# Mutating a minibinder against nucleoside 2-deoxyribosyltransferase

Target, nucleoside 2-deoxyribosyltransferase: MKKIMIGGSMTFAQQMKDTKKKLENMGYEVFVPLDTEHIIEDPDKKTNVQFMKELGVGRGDADLVAKSDAFVILNYPKHGIEGYVGPGAYRDLSVAWWLKKKIFFLFPYDENQNNQKYEMLGFELIILDGDIKKVKKYLSQYENNALWEHKNCGQAG

Starting binder: SLDLLRMLARVLLEVGQRAGNPDLARKQQAVLDNPDATDEDYEEEFQAGLDAIGTDPDVLEVYFD

A model of the two together, with the target as the first chain:
């Protein structure tokens, strides 16, 4: 079963939960940021530093990227920027890129996001054009028999 | 590895600037401006950035933005 990590601004925590359900119904194992449910239940927890430190935010999310086959950013519009990618999402994206994961953007990246433009141009991104179901065109839900042997060799990183 | 570490430092520089945390921003800018910086130098400042996320609610809020 292929594994997908979802990322994005925590403003979209509810959308992450909803997208997780959709992708699970398609046959994927799906992770969301560790704080997703806590933020949905209590939005004020986004600024509770002690709570987030105890939860292990940052390192824990990077570990979820590392054990995933693909990373999907839910880059909804924010701050007047179409296809917004915030600092935390960009950190997880950088980890996914370094570890050579498949990277999906729900919407096209807006090149007017100043600080990260040149790094974004270097990423090999698959754009879903708002349709999460297109992930299945690029990522098999199931491993085949030959993949078991080659997967162990290819995932040694 | 150095390419990833530089990308992470740029993230934390942006976070420090937007959060109004000049100590965080200065630390990241200093390592990015140092042509002799090693992987260990970058890793040290990355850890300092994670510590700031865990201690400064303005940094945490920007990080999640």

Every structure and outcome here comes from computational prediction, not from an experiment.

## Mutant 1

Q: Binder E14 hydrogen-bonds to target Q116, and binder L60 rests against target K46, T47, V49 and M52. What do E14V and L60Q do?

A: Predicted affinity holds about level, so the starting binder stays. V14 makes no lasting contact, Q60 reaches only target M52, and binder E61 leaves target T47. The lost contacts appear dispensable.

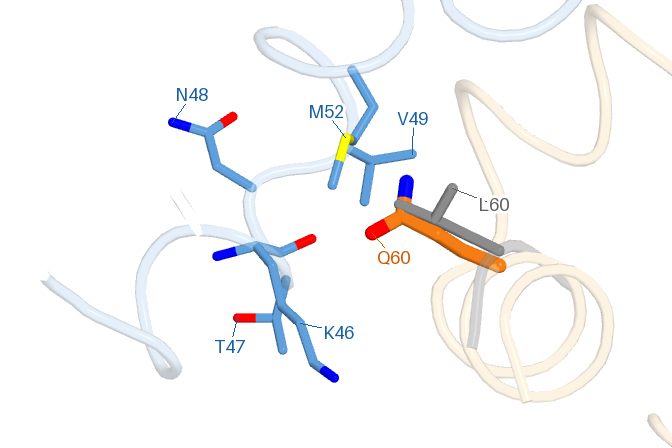
L60Q beside target K46, T47, V49 and M52, with the old side chain gray, the new one orange and target residues blue. Each close-up shows one of several predicted models, with close polar atoms joined by dashes; some don't hold up in repeat predictions, and the text doesn't count them.

## Mutant 2

Q: In the binder's first helix, R10 forms a salt bridge with target E119, E14 bonds to target Q116, and R18 grazes target H79, Y84 and P87. How do R10K, E14T and R18H fare?

A: Predicted affinity falls. No reliable bound structure emerges, so the cause is unclear, though the shorter side chains may miss their partners.

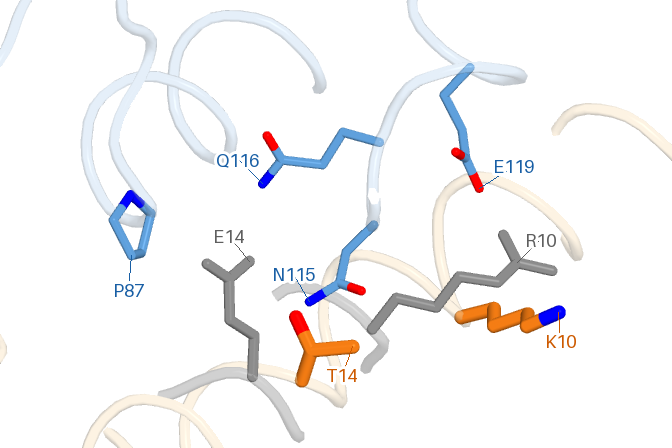
R10K and E14T, laid onto the earlier pose, near target P87, Q116 and E119.

## Mutant 3

Q: Binder P57 sits against target V49, which binder D56 just brushes. What follows from D56L and P57S, with E14Q at the bond to target Q116?

A: Predicted affinity falls steeply, and the binder's placement is uncertain. Aspartate and proline often stabilize the start of a helix, so replacing them may loosen the binder's fourth helix.

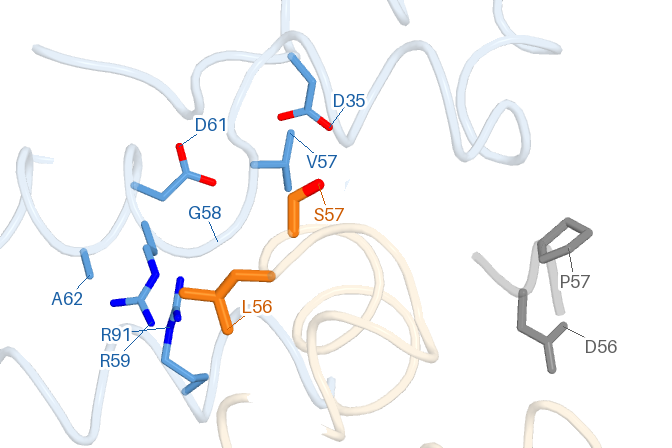
P57S and D56L, laid onto the earlier pose, with target V57, G58, R59 and R91.

## Mutant 4

Q: What if L60E alone puts a charge where the binder's leucine meets target K46, T47, V49 and M52?

A: There is little change in predicted affinity, and the mutation is not kept. E60 has no stable partner, and binder P57 and E61 lose target V49 and T47. Again, this patch seems to contribute little.

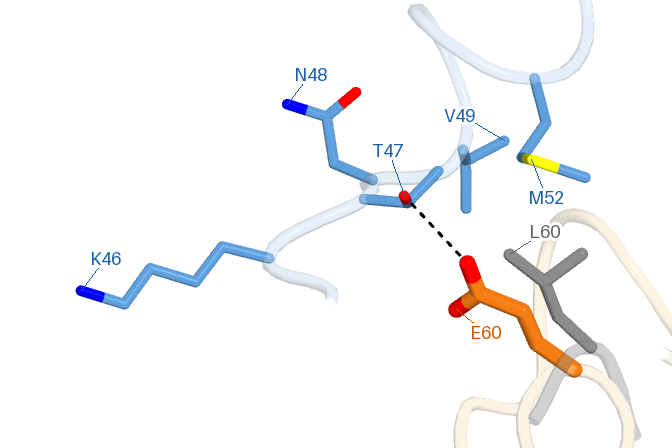
L60E beside target K46, T47, V49 and M52.

## Mutant 5

Q: Binder V11 nestles among target P87, Y90 and R91, while binder R18 makes only glancing contact. What happens with V11F and R18A?

A: Predicted affinity falls sharply, with no dependable complex to inspect. Phenylalanine may be too bulky for the valine's space, but R18A could also contribute.

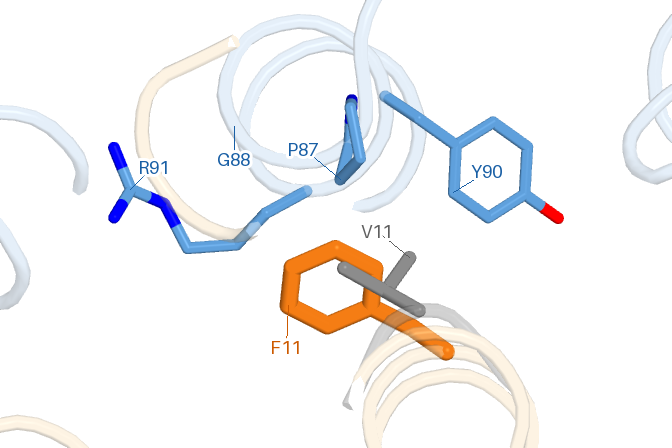
V11F among target P87, G88, Y90 and R91.

## Mutant 6

Q: Binder Y63 lies against target G88 and R91, hydrogen-bonding to both, while binder Q47 has no regular target partner. How do Q47W and Y63V compare?

A: Predicted affinity falls, and the new contacts are unresolved. Valine probably cannot replace the tyrosine's reach toward target R91, although Y63V is not tested alone.

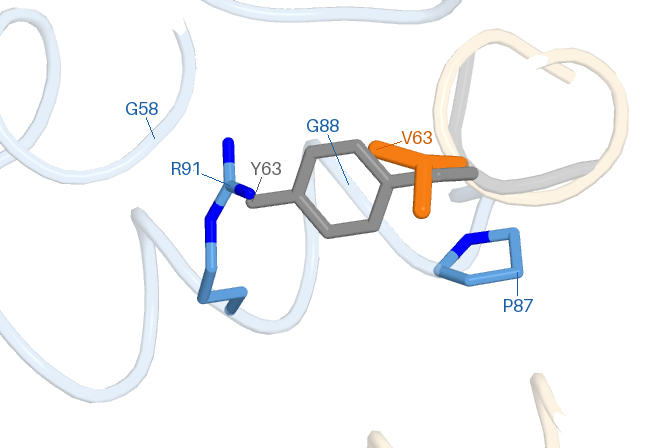
Y63V near target G58, P87, G88 and R91.

## Mutant 7

Q: Binder L4 touches target S94 and W98, and binder F64 touches target M10, M52 and V57. What if L4W and F64L accompany Y63V, beside target G88 and R91?

A: The result is a large fall in predicted affinity, without a trustworthy structure. Losing the tyrosine may matter again, but the three effects cannot be separated.

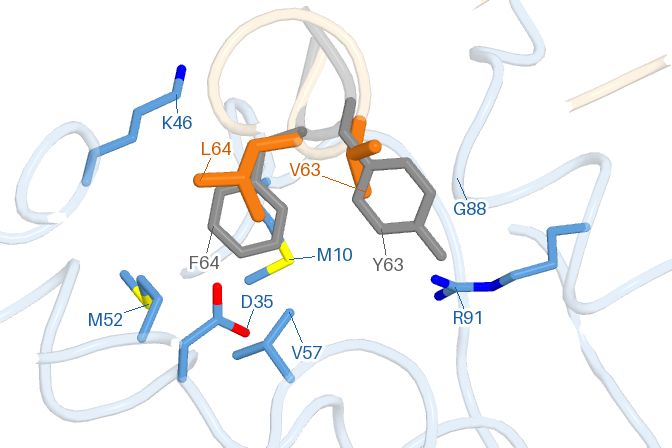
F64L and Y63V with target M10, M52, V57, G88 and R91.

## Mutant 8

Q: Binder M7 fits between target S94, W97, E119 and F123. What does M7Y do there?

A: Predicted affinity falls. The binder cannot be placed with confidence, but flexible methionine plausibly suits this site better than a rigid ring with a polar tip.

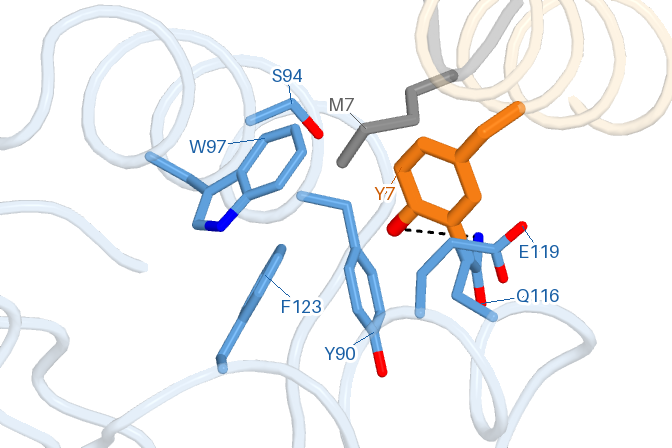
M7Y among target S94, W97, E119 and F123.

## Mutant 9

Q: Binder S1 meets target W98, binder Q47 lacks stable contact, and binder F64 covers target M10, M52 and V57. What comes of S1G, Q47L and F64A?

A: Predicted affinity falls, leaving the starting binder as the best design so far. The geometry is uncertain; alanine may leave the hydrophobic site at target M10 underfilled.

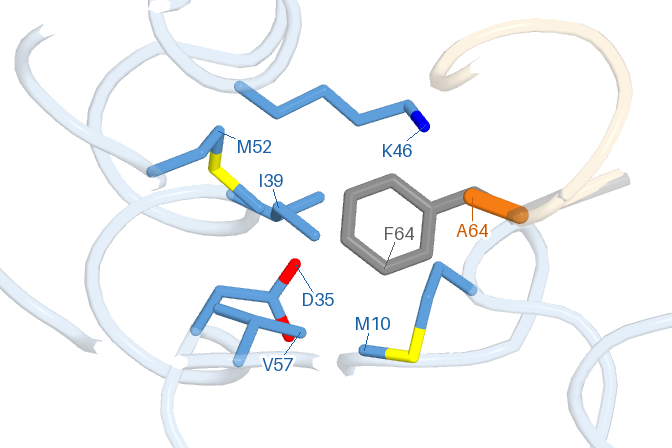
F64A near target M10, K46, M52 and V57.

## Mutant 10

Q: Besides touching target M10, M52 and V57, binder F64 shares a backbone hydrogen bond with that M10. What does F64L do alone?

A: Predicted affinity rises sharply, and F64L is carried forward. L64 keeps the bond and packing with target M10, exchanging target M52 and V57 for K46. A smaller hydrophobic side chain may seat more easily here, which suggests that mutant 7 suffers from its other mutations.

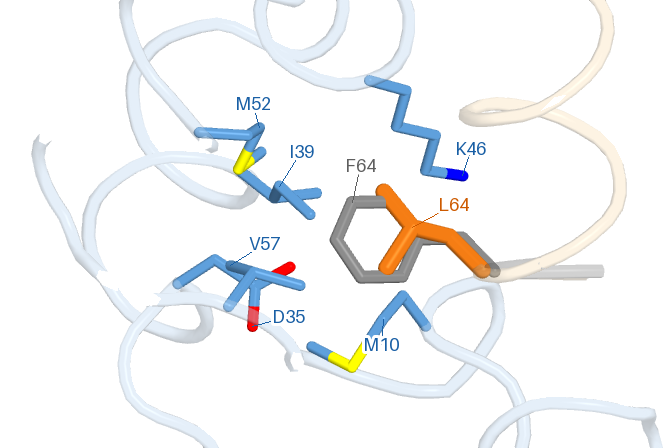
F64L near target M10, K46, M52 and V57.

## Mutant 11

Q: Binder L4 contacts target S94 and W98, and binder L64 now contacts target M10 and K46. How do L4D and L64I fare?

A: Predicted affinity falls far below that of the best design so far, and no clear binding mode appears. Either a charge against target W98 or isoleucine's branching near the backbone could be responsible.

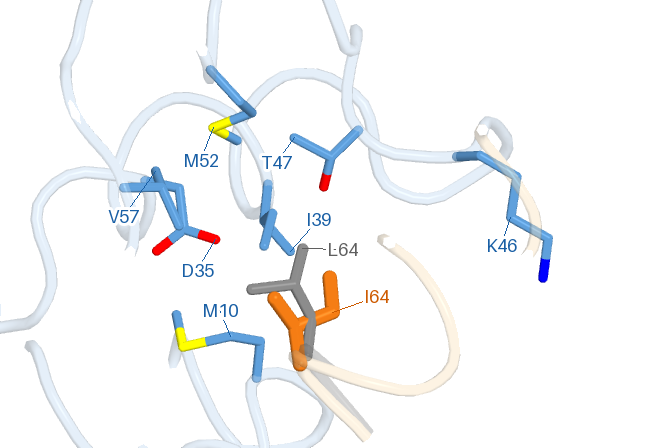
L64I near target M10, K46 and M52.

## Mutant 12

Q: What does Y63I alone do to the binder's hold on target G88 and R91?

A: Predicted affinity falls heavily. I63 retains only the backbone bond to target G88, and binder S1, V11 and P57 lose target W98, R91 and T47, respectively. The tyrosine side chain seems to steady the wider interface.

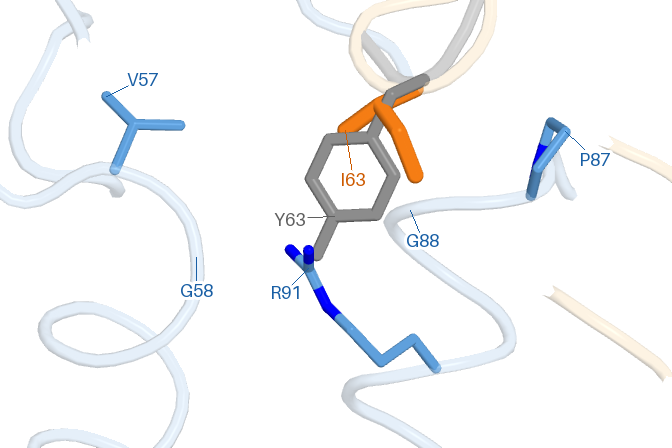
Y63I beside target P87, G88 and R91.

## Mutant 13

Q: Binder D65 forms a salt bridge with target K78 and hydrogen bonds with target S9, H79 and Y84. What happens when D65E joins Y63D, next to target G88 and R91?

A: Predicted affinity falls a long way, with no credible bound arrangement. Removing the tyrosine is a likely cause, and the longer glutamate may also strain the terminal bonds.

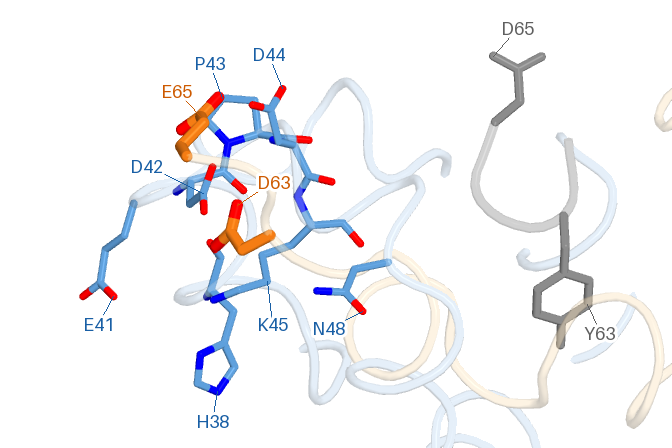
D65E and Y63D, laid onto the earlier pose, with target H38, E41, D42 and K45.

## Mutant 14

Q: Neither D3 nor L12 of the binder touches the target consistently. What do D3P and L12F bring?

A: Predicted affinity rises, and both are kept. P3 now leans on target W98 and binder L4 gains target V95, while F12 still lacks a target partner. Proline can suit a helix's first turn and stacks well on tryptophan, though F12 might help within the binder.

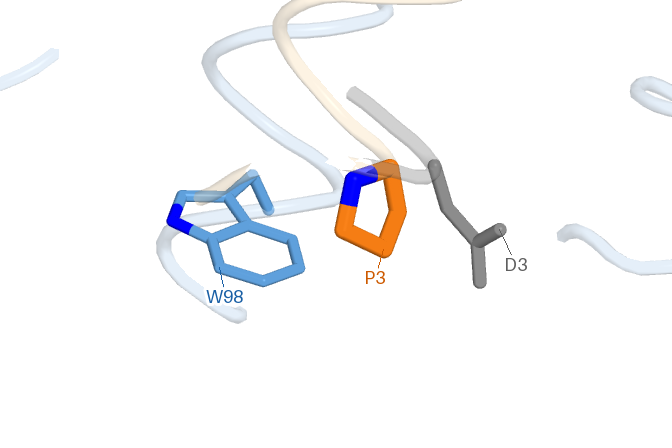
D3P beside target W98.

## Mutant 15

Q: Binder S1 and L4 share target W98, with L4 also on target S94 and V95; binder M7 meets target S94, W97 and E119. What about S1D, L4P and M7F?

A: Predicted affinity falls steeply. F7 adds target Y90 and F123, and P4 touches target W97 and W98, but binder D1 and P3 are off W98. A second consecutive proline may distort the helix's start, outweighing the added contacts.

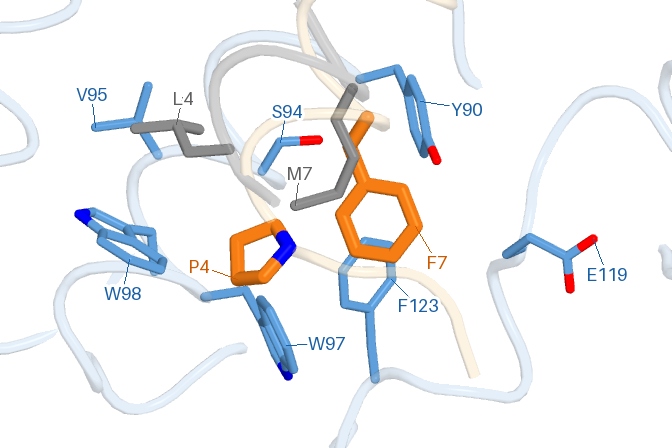
M7F and L4P with target Y90, S94, W97, W98 and F123.

## Mutant 16

Q: Binder D56 skims target V49, binder L60 lies along target K46 to V49 and M52, and binder Y63 bonds to target G88 and R91. What do D56T, L60F and Y63F do?

A: Predicted affinity falls sharply, and the contacts cannot be assigned. Since position 60 tolerates other mutations, the missing tyrosine hydroxyl is a suspect, but F60's bulk or T56 could matter too.

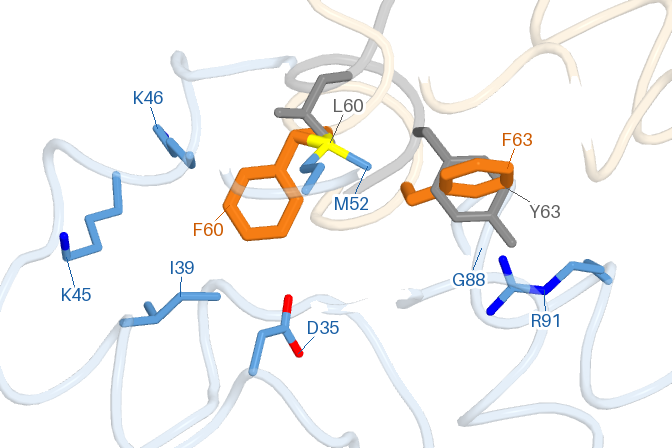
L60F and Y63F with target K46, M52, G88 and R91.

## Mutant 17

Q: Binder V62 lightly touches target P87, and binder D65 bonds to target K78, H79 and Y84. How do V62M and D65S compare?

A: There is a large fall in predicted affinity. M62 still only brushes target P87, whereas S65 loses the salt bridge and hydrogen bonds. The lost carboxylate is the likelier cause.

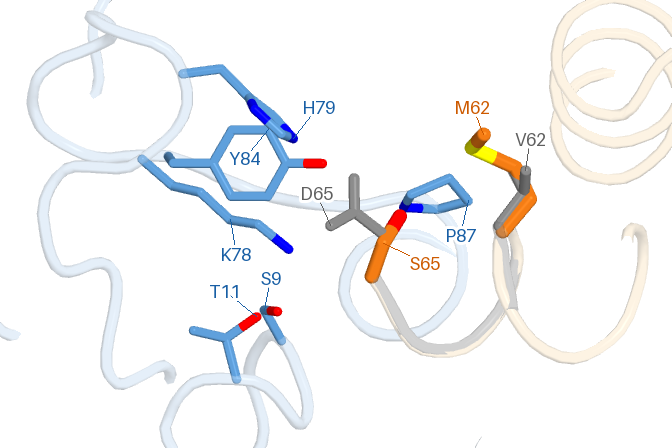
D65S and V62M with target K78, H79, Y84 and P87.

## Mutant 18

Q: Binder L50 rests on target R59, binder G54 grazes target V49 and K53, and binder D56 skims that V49. What follows from L50D, G54N and D56N?

A: Predicted affinity rises, and all three are kept. D50 forms salt bridges with target R59 and R91, N54 meets target K53, and N56 stays peripheral. Binder R18, F46 and Y63 gain contacts with target Y84, R91 and G58, respectively. Pairing an acid with the arginines probably helps, though no mutant isolates it.

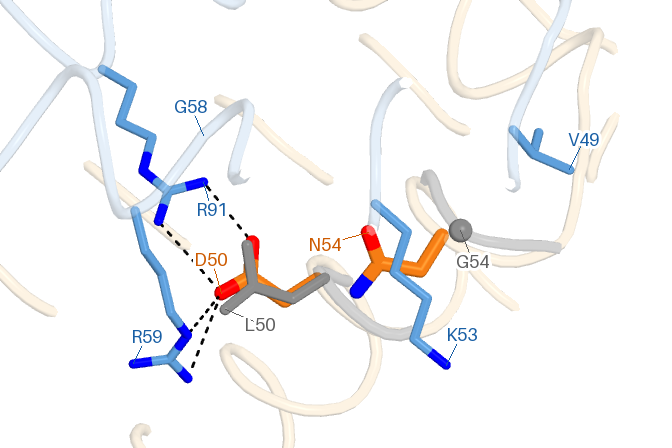
L50D and G54N with target K53, R59 and R91.

## What the predictions favor

The best design overall carries D3P, L12F, L50D, G54N, D56N and F64L, and its predicted affinity is far above the starting binder's.

Final binder: SLPLLRMLARVFLEVGQRAGNPDLARKQQAVLDNPDATDEDYEEEFQAGDDAINTNPDVLEVYLD

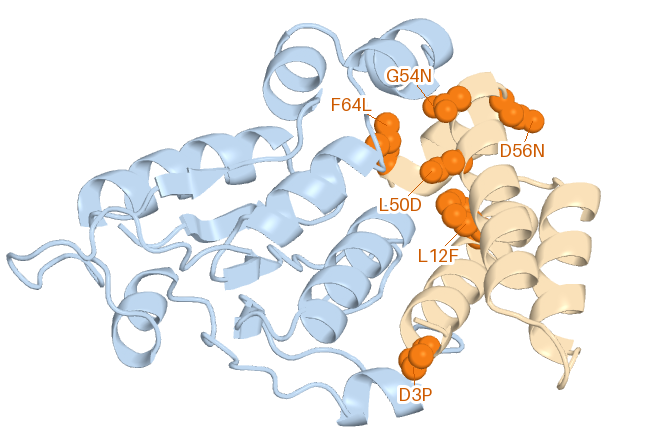
The final complex, with the target pale blue, the binder pale orange and side chains that differ from the start as orange spheres.

The predictions favor a binder anchored by its C-terminal residues: tyrosine at 63 against target G88 and R91, leucine at 64 on target M10, and aspartate at 65 bonding to target K78, H79 and Y84.

Along the binder's first helix, they favor modest hydrophobic side chains: P3 and L4 on target W98, M7 by target S94 and W97, and V11 against target P87, Y90 and R91. An acid at binder position 50 appears to complement target R59 and R91, while binder position 60 tolerates glutamine or glutamate.

The clearest things to avoid in the binder are isoleucine at 63 and tyrosine at 7. Combined mutations also argue, less directly, against other replacements of Y63, bulk at 11, charge or proline at 4, alanine at 64, and losing P57 or D65.